The target was the bacterial CRISPR-associated endonuclease Cas1, or a portion of it: MIKRIVEVSQAGTFLSVKLGQLVVRRDGQAVGQVPCEDIGVLLVDHTGVTYTHSVLTTLLEHGAAVVICNGQHHPAGMLMPMEGNSVQT

The starting binder was a nanobody of 121 residues: QVQLQESGGGLVQAGGSLRLSCAASGRTSSLYGMGWYRQAPGKERELVATILRFVLKIYADSVRGRFTIARDNAKNTVYLQMNSLNPEDTAVYYCNADPSRSVGGGSYDYWGQGTQVTVSS

The predicted pose of the binder on its target:
Amino acid sequence: MIKRIVEVSQAGTFLSVKLGQLVVRRDGQAVGQVPCEDIGVLLVDHTGVTYTHSVLTTLLEHGAAVVICNGQHHPAGMLMPMEGNSVQT
Amino acid sequence: QVQLQESGGGLVQAGGSLRLSCAASGRTSSLYGMGWYRQAPGKERELVATILRFVLKIYADSVRGRFTIARDNAKNTVYLQMNSLNPEDTAVYYCNADPSRSVGGGSYDYWGQGTQVTVSS
């Protein structure tokens, strides 16, 4: 499986999920999409980026991490998958 | 038709830097992605970095924090700034232009001729 680092660092960027794809819009216009299964890390490096809850859950369910940066562009926190995914159905 | 002209490759010592450029000409209004792939001898061609318009940057994990992609839309040119180079970065680097909004999409991507990057220890 090829895992990629997806960086989003522009104000006005909105992230959502549709049909297993991370959909990227900026100022209401579609920019592109990336299969969530190909994402190893989503790096959000601007306080003006917004996303739906489903972005977070879908990425975590595919084993990806989500890194949130502060206004100085330093990592402030990380969301990581819970271990129970493989134990519970 | 889109033509891609690469420049900036060469020989550099470990720890050094290079900047690759790729200028696109022709029907460039249909392009969503531009970026770089590389192929070392005996290995498969791999994604290094790509940028969809000016918003979405995607990097291979192996170049994280060392390489930066940028796109100048007015010049239809993409740049790859390569810092902290090591011998494992030695490869032919190919410019890629992609009409697809998805990374790794499109059957008819455009490719440059390749430029050699050699990093000596």

The site lay on the target's strands, taking in Arg4 to Val8, Thr13, Val24, Arg26, Ala30 to Val34 and Val41, along with the loop residues Lys3, Ser9 and Gln10. It mixed small hydrophobic side chains with charged and polar ones. Residues are numbered sequentially along each chain, not by an antibody scheme.

Every structure and every effect on binding described here came from computation, not from experiment. The starting nanobody could not be placed on the target with confidence.

## Design 1: Ser102Leu

Ser102Leu, in the binder's CDR3 loop, gave a poorer predicted binder than the starting design. The change traded a small hydroxyl side chain for a larger hydrophobic one. Neither version had a reliable placement, so no contact could account for the loss, and serine stayed.

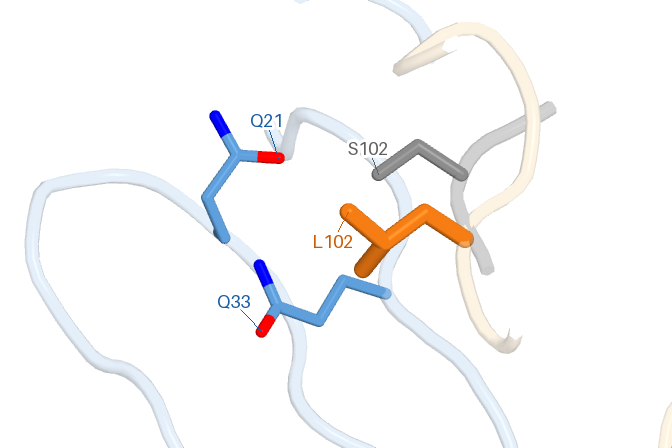
Ser102Leu near target Gln21 and Gln33, with the old side chain in gray, the new one in orange and target residues in blue. The close-ups each come from a single predicted structure, whose polar contacts are dashed; a bond that most other predictions lack is treated as absent in the text.

## Design 2: Arg53Lys

With Arg53Lys in CDR2, the nanobody was neither a better nor a poorer predicted binder. Lysine preserved the positive charge but formed no lasting contact with the target. The change was not kept.

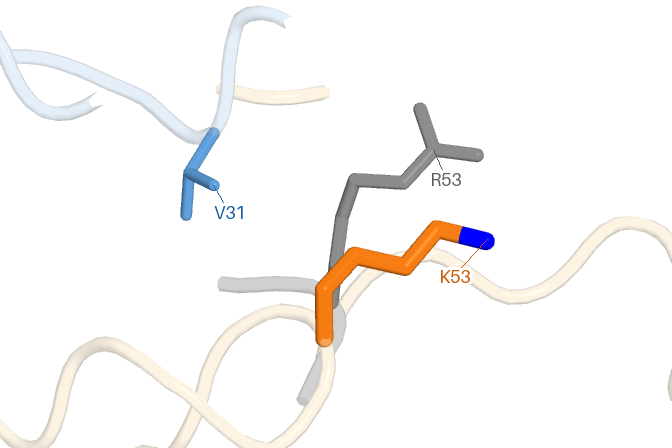
Arg53Lys with target Val31.

## Design 3: Lys57Val

Lys57Val, also in CDR2, made the nanobody a poorer predicted binder. A long, charged side chain became short and branched. The position on the target remained uncertain, leaving the cause open, and lysine was retained.

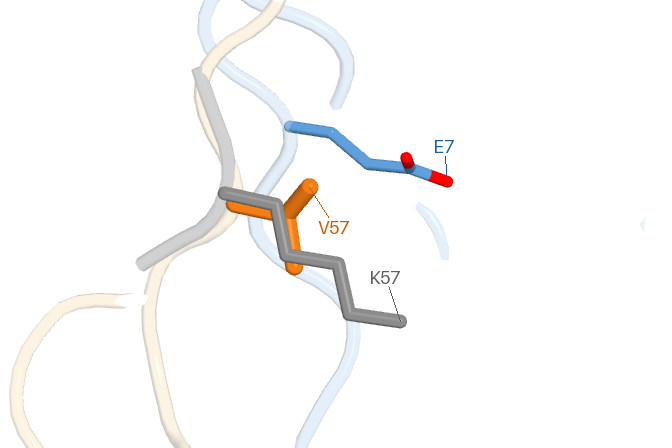
Lys57Val with target Glu7.

## Design 4: Leu56Gly

The CDR2 change Leu56Gly produced a poorer predicted binder. Glycine removes a hydrophobic side chain and loosens the backbone. Either might have mattered, but there was no dependable model of the complex to decide between them.

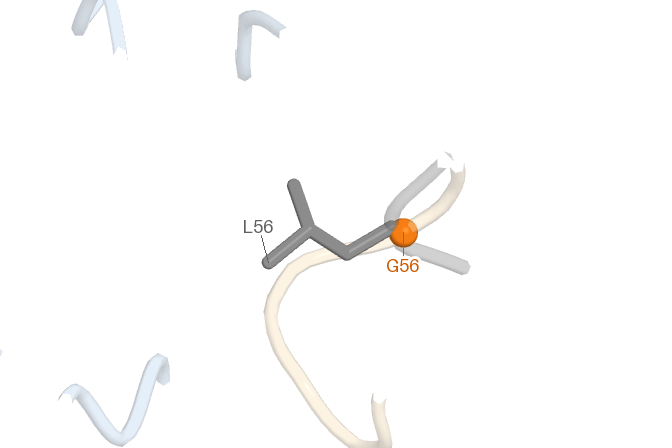
Leu56Gly, with the old binder laid onto the new pose and no target residue close enough to draw.

## Design 5: Tyr59Leu

A poorer predicted binder resulted from Tyr59Leu in CDR2. The side chain lost its aromatic ring and hydroxyl group, though no particular contact could be blamed while the placement was unsettled. The starting sequence remained the best design so far.

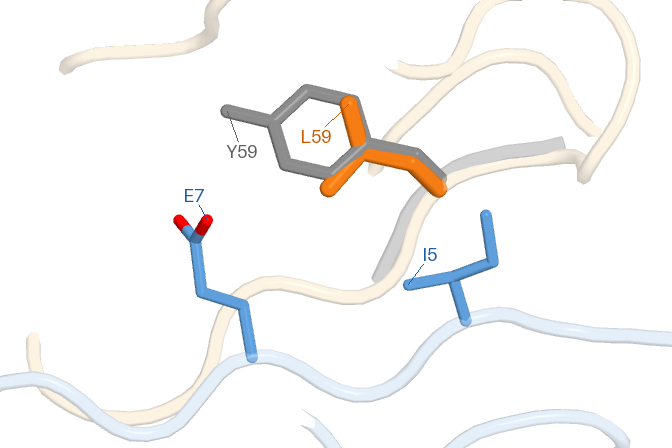
Tyr59Leu with target Ile5 and Glu7.

## Design 6: Lys57Leu and Gly104Trp

Lys57Leu in CDR2 and Gly104Trp in CDR3 together yielded a poorer predicted binder. The added hydrophobic bulk brought no convincing fit, and the effects of the two changes could not be separated. Both were discarded.

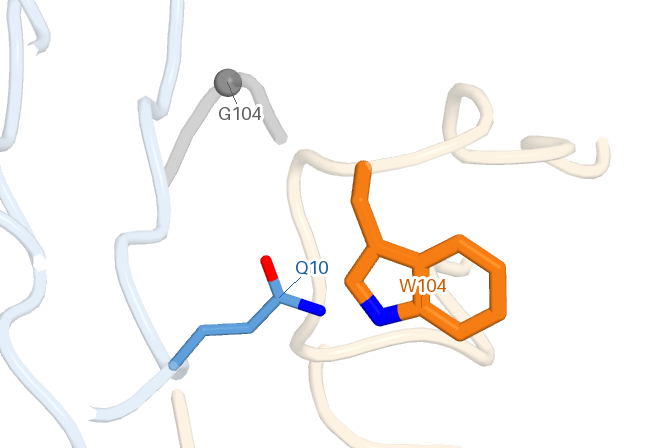
Gly104Trp near target Gln10, with the old binder laid onto the new pose.

## Design 7: Phe54Glu

Phe54Glu, in CDR2, gave a far better predicted binder. The nanobody now took up a well-defined position, with a hydrogen bond involving backbone between Glu54 and target Gln10. Further along CDR2, Lys57 and Tyr59 paired backbone to backbone with target Glu7 and Ile5, as neighboring strands do in a sheet.

A polar residue may have suited the surroundings of Gln10 better than a phenyl ring, although that hydrogen bond alone hardly explained so large a gain. This became the best design so far, and Glu54 was carried forward.

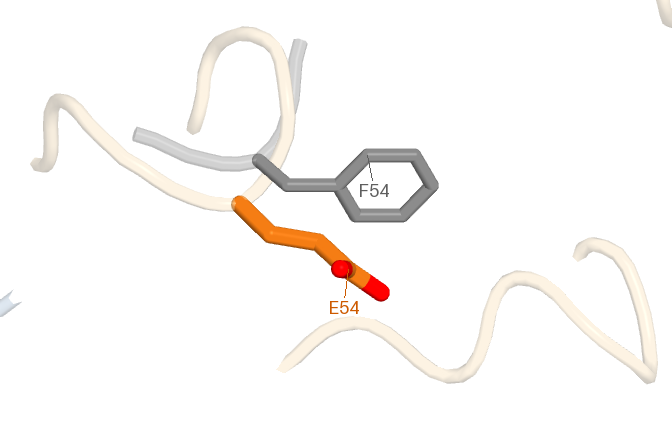
Phe54Glu, with no target residue close enough to draw.

## Design 8: Tyr59Trp

Tyr59Trp left the nanobody about as good a predicted binder as design 7. Like tyrosine, tryptophan bonded through its backbone to target Ile5 and rested against that residue, and it added a hydrogen bond to Glu7. Elsewhere, binder Arg64 formed a salt bridge with Glu7, while binder Arg101 met Ala30 and paired with the backbone of Gln33.

These additions brought no net benefit, so tyrosine stayed. The position appeared to accept either large aromatic residue.

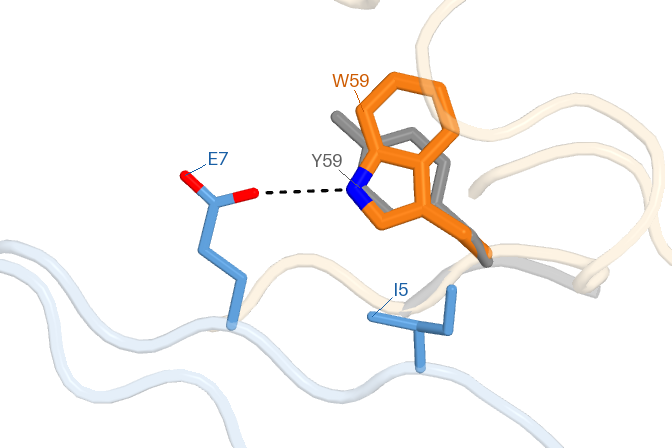
Tyr59Trp with target Ile5 and Glu7.

## Design 9: Leu56Val and Ile58Met

Combining Leu56Val with Ile58Met made a poorer predicted binder than design 7. Leu56 had lain against target Val24 and Gly32, whereas the shorter valine reached only Val24. At position 58, methionine kept the contact with target Val34 but exchanged Arg4 for Val6.

The binder also lost the hydrogen bond from Glu54 to Gln10, and the packing of Lys57 on Glu7 and Tyr59 on Ile5. This suggested a looser fit along CDR2, though neither change could be singled out. Both were dropped.

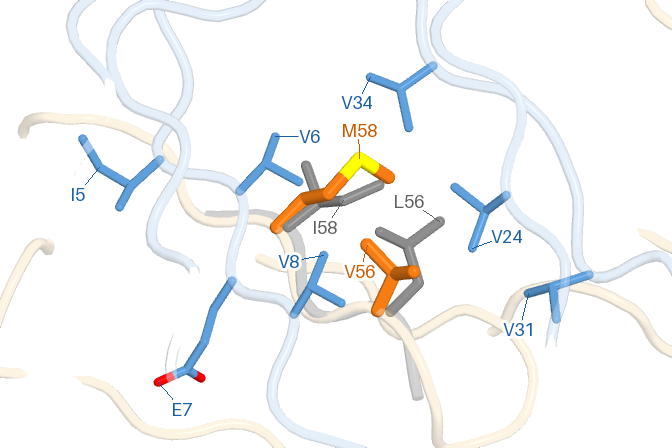
Leu56Val and Ile58Met among target Ile5 to Val8, Val24, Val31 and Val34.

## Design 10: Leu56Tyr

With Leu56Tyr, the design was a far poorer predicted binder. Leucine's fit against target Val24 and Gly32 gave way to a complex with no reliable arrangement. A rigid ring tipped with a hydroxyl group was probably too large for that hydrophobic space.

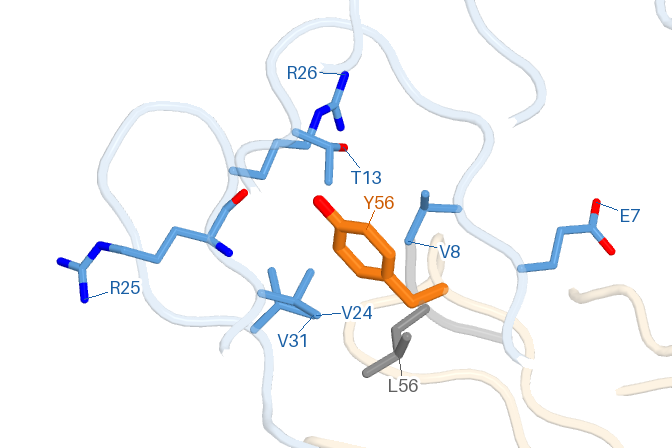
Leu56Tyr laid onto the earlier design's pose, near target Val8, Thr13, Val24, Arg26 and Val31.

## Design 11: Ile58Trp

Ile58Trp resulted in a far poorer predicted binder. Isoleucine had sat against target Arg4 and Val34, but with tryptophan the nanobody could no longer be placed confidently. Position 58 lay between the residues that paired with the target's backbone, so a bulky indole there may have held the strands apart.

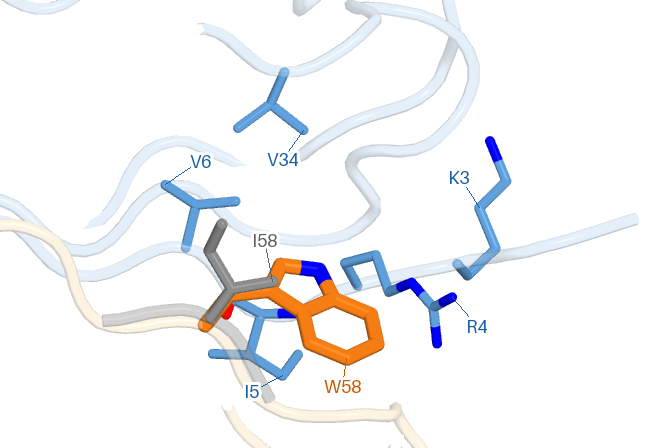
Ile58Trp laid onto the earlier design's pose, near target Lys3 to Val6 and Val34.

## Design 12: Lys57Thr

The nanobody carrying Lys57Thr was a far poorer predicted binder. Lys57 had both paired with the backbone of target Glu7 and packed against that residue; with threonine, the whole placement became uncertain.

Threonine can make the same backbone bonds and is well suited to strands, so the loss pointed to the side chain. Lysine's length, and perhaps its positive charge beside the glutamate, seemed important, consistent with the earlier valine and leucine designs.

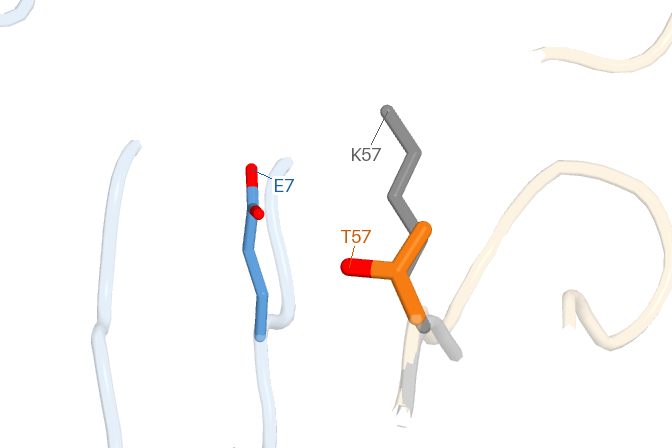
Lys57Thr laid onto the earlier design's pose, beside target Glu7.

## Design 13: Lys57Gly and Tyr59His

Together, Lys57Gly and Tyr59His gave a far poorer predicted binder. The original residues had supplied backbone pairing and packing at target Glu7 and Ile5, and no dependable complex survived their replacement. Losing lysine may have been enough, so histidine could not be judged separately. Design 7 remained the best design so far.

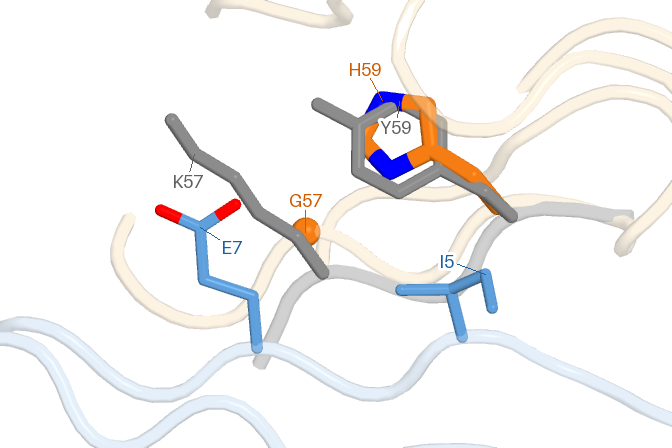
Lys57Gly and Tyr59His laid onto the earlier design's pose, with target Ile5 and Glu7.

## Design 14: Leu56Phe

Leu56Phe turned the nanobody into a far poorer predicted binder. As with tyrosine, the defined fit at target Val24 and Gly32 disappeared. Since phenylalanine has no hydroxyl, the ring itself was the likely obstacle. Taken with the glycine and valine designs, this suggested a space closely matched to leucine.

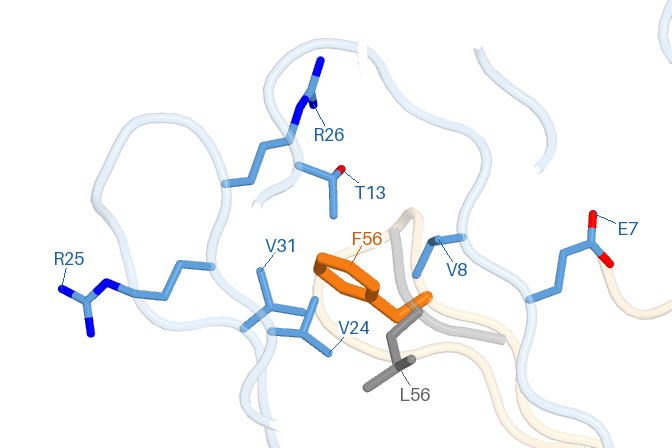
Leu56Phe laid onto the earlier design's pose, near target Val8, Thr13, Val24, Arg26 and Val31.

## Design 15: Ile58Val

Ile58Val made a better predicted binder than design 7. Valine, smaller by one carbon, kept the contact with target Arg4 and lay against Val6 instead of Val34. In CDR3, Arg101 gained contact with target Ala30, and both Arg101 and Val103 paired with the backbone of Gln33.

The smaller side chain may have let the nanobody settle closer and engage CDR3 more fully, a reading that also fitted the methionine and tryptophan designs. Val58 was kept, making this the best design so far.

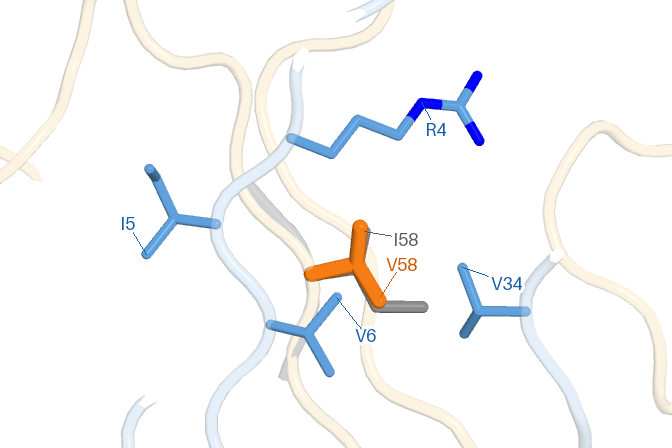
Ile58Val with target Arg4, Ile5, Val6 and Val34.

## Design 16: Ser102Leu

Introduced into design 15, Ser102Leu gave an essentially equivalent predicted binder. Serine's hydrogen bond to target Gln33 was replaced by leucine's packing against Gln33 and Pro35, apparently an even trade. The same change had been unfavorable in the starting sequence, so its effect depended on context. Serine was retained.

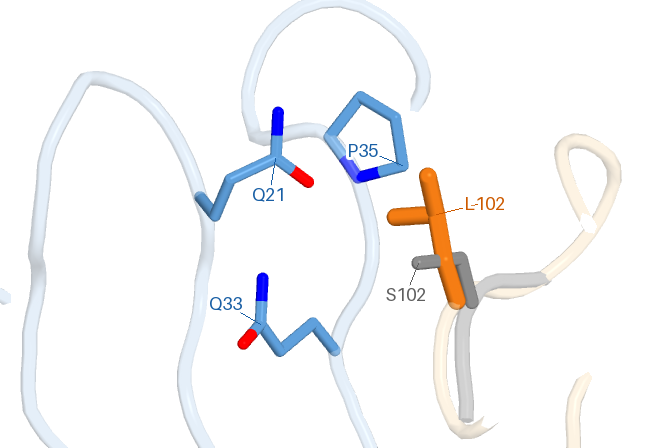
Ser102Leu with target Gln21, Gln33 and Pro35.

## Design 17: Arg53Lys and Asp98Ser

Arg53Lys in CDR2 and Asp98Ser in CDR3 jointly produced a better predicted binder than design 15. Arg53 had packed against target Val31, which lysine only grazed, while Tyr32 in the binder's CDR1 gained contact with that valine. Neither aspartate nor serine at position 98 touched the target consistently.

The benefit may have come indirectly, through rearrangement of the loops, but the contacts did not establish this. Arg53Lys had been neutral alone only in the starting sequence, so neither change could take the credit. Both were kept.

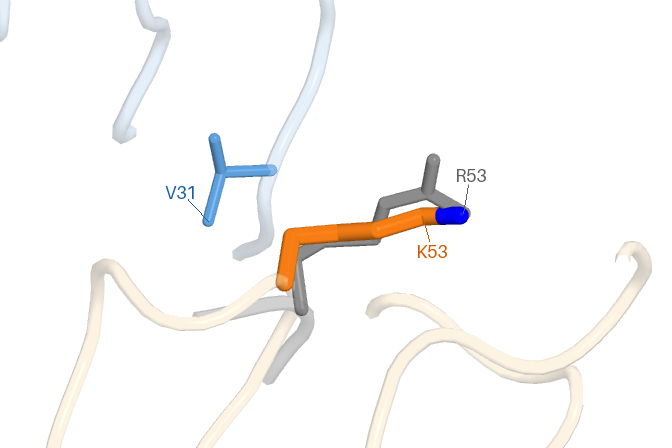
Arg53Lys with target Val31.

## The final design and the target's preferences

Design 17 was the best overall, carrying Arg53Lys, Phe54Glu, Ile58Val and Asp98Ser. It was a far better predicted binder than the starting nanobody, and its interface was modelled with confidence.

Final sequence: QVQLQESGGGLVQAGGSLRLSCAASGRTSSLYGMGWYRQAPGKERELVATILKEVLKVYADSVRGRFTIARDNAKNTVYLQMNSLNPEDTAVYYCNASPSRSVGGGSYDYWGQGTQVTVSS

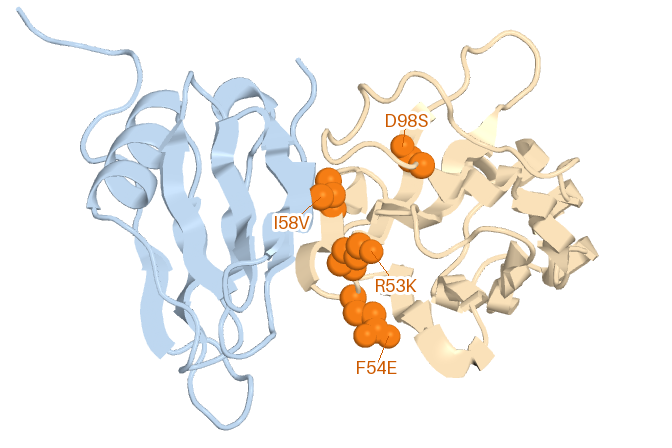
The whole final complex, with the target in pale blue, the binder in pale orange and the side chains that differ from the start as orange spheres.

The predictions favored a binder that paired with the target's backbone along two stretches. Binder Lys57, Tyr59 and framework Asp61 bonded to target Glu7, Ile5 and Lys3, while Arg101 and Val103 in CDR3 bonded to Gln33. Packing completed the interface: binder Tyr32, Leu52 and Val55 gathered around target Val31, and framework Leu47 and Arg64 covered Arg4 and Ile5.

The clearest predicted preferences lay in CDR2. Position 54 favored glutamate over phenylalanine. Position 56 called for a medium-sized aliphatic side chain, leucine, against target Val24, Gly32 and Val34. Position 57 favored long, positively charged lysine beside Glu7, and position 58 a small branched valine against Arg4 and Val6. Position 59 accepted tyrosine or tryptophan. Outside CDR2, position 102 took serine or leucine once the interface had formed, and Lys53 and Ser98 were supported only as a pair.

Above all, the predictions argued against aromatic rings at 56, tryptophan at 58 and shorter, uncharged residues at 57. They favored side chains sized to fill the available space while leaving the backbones free to pair.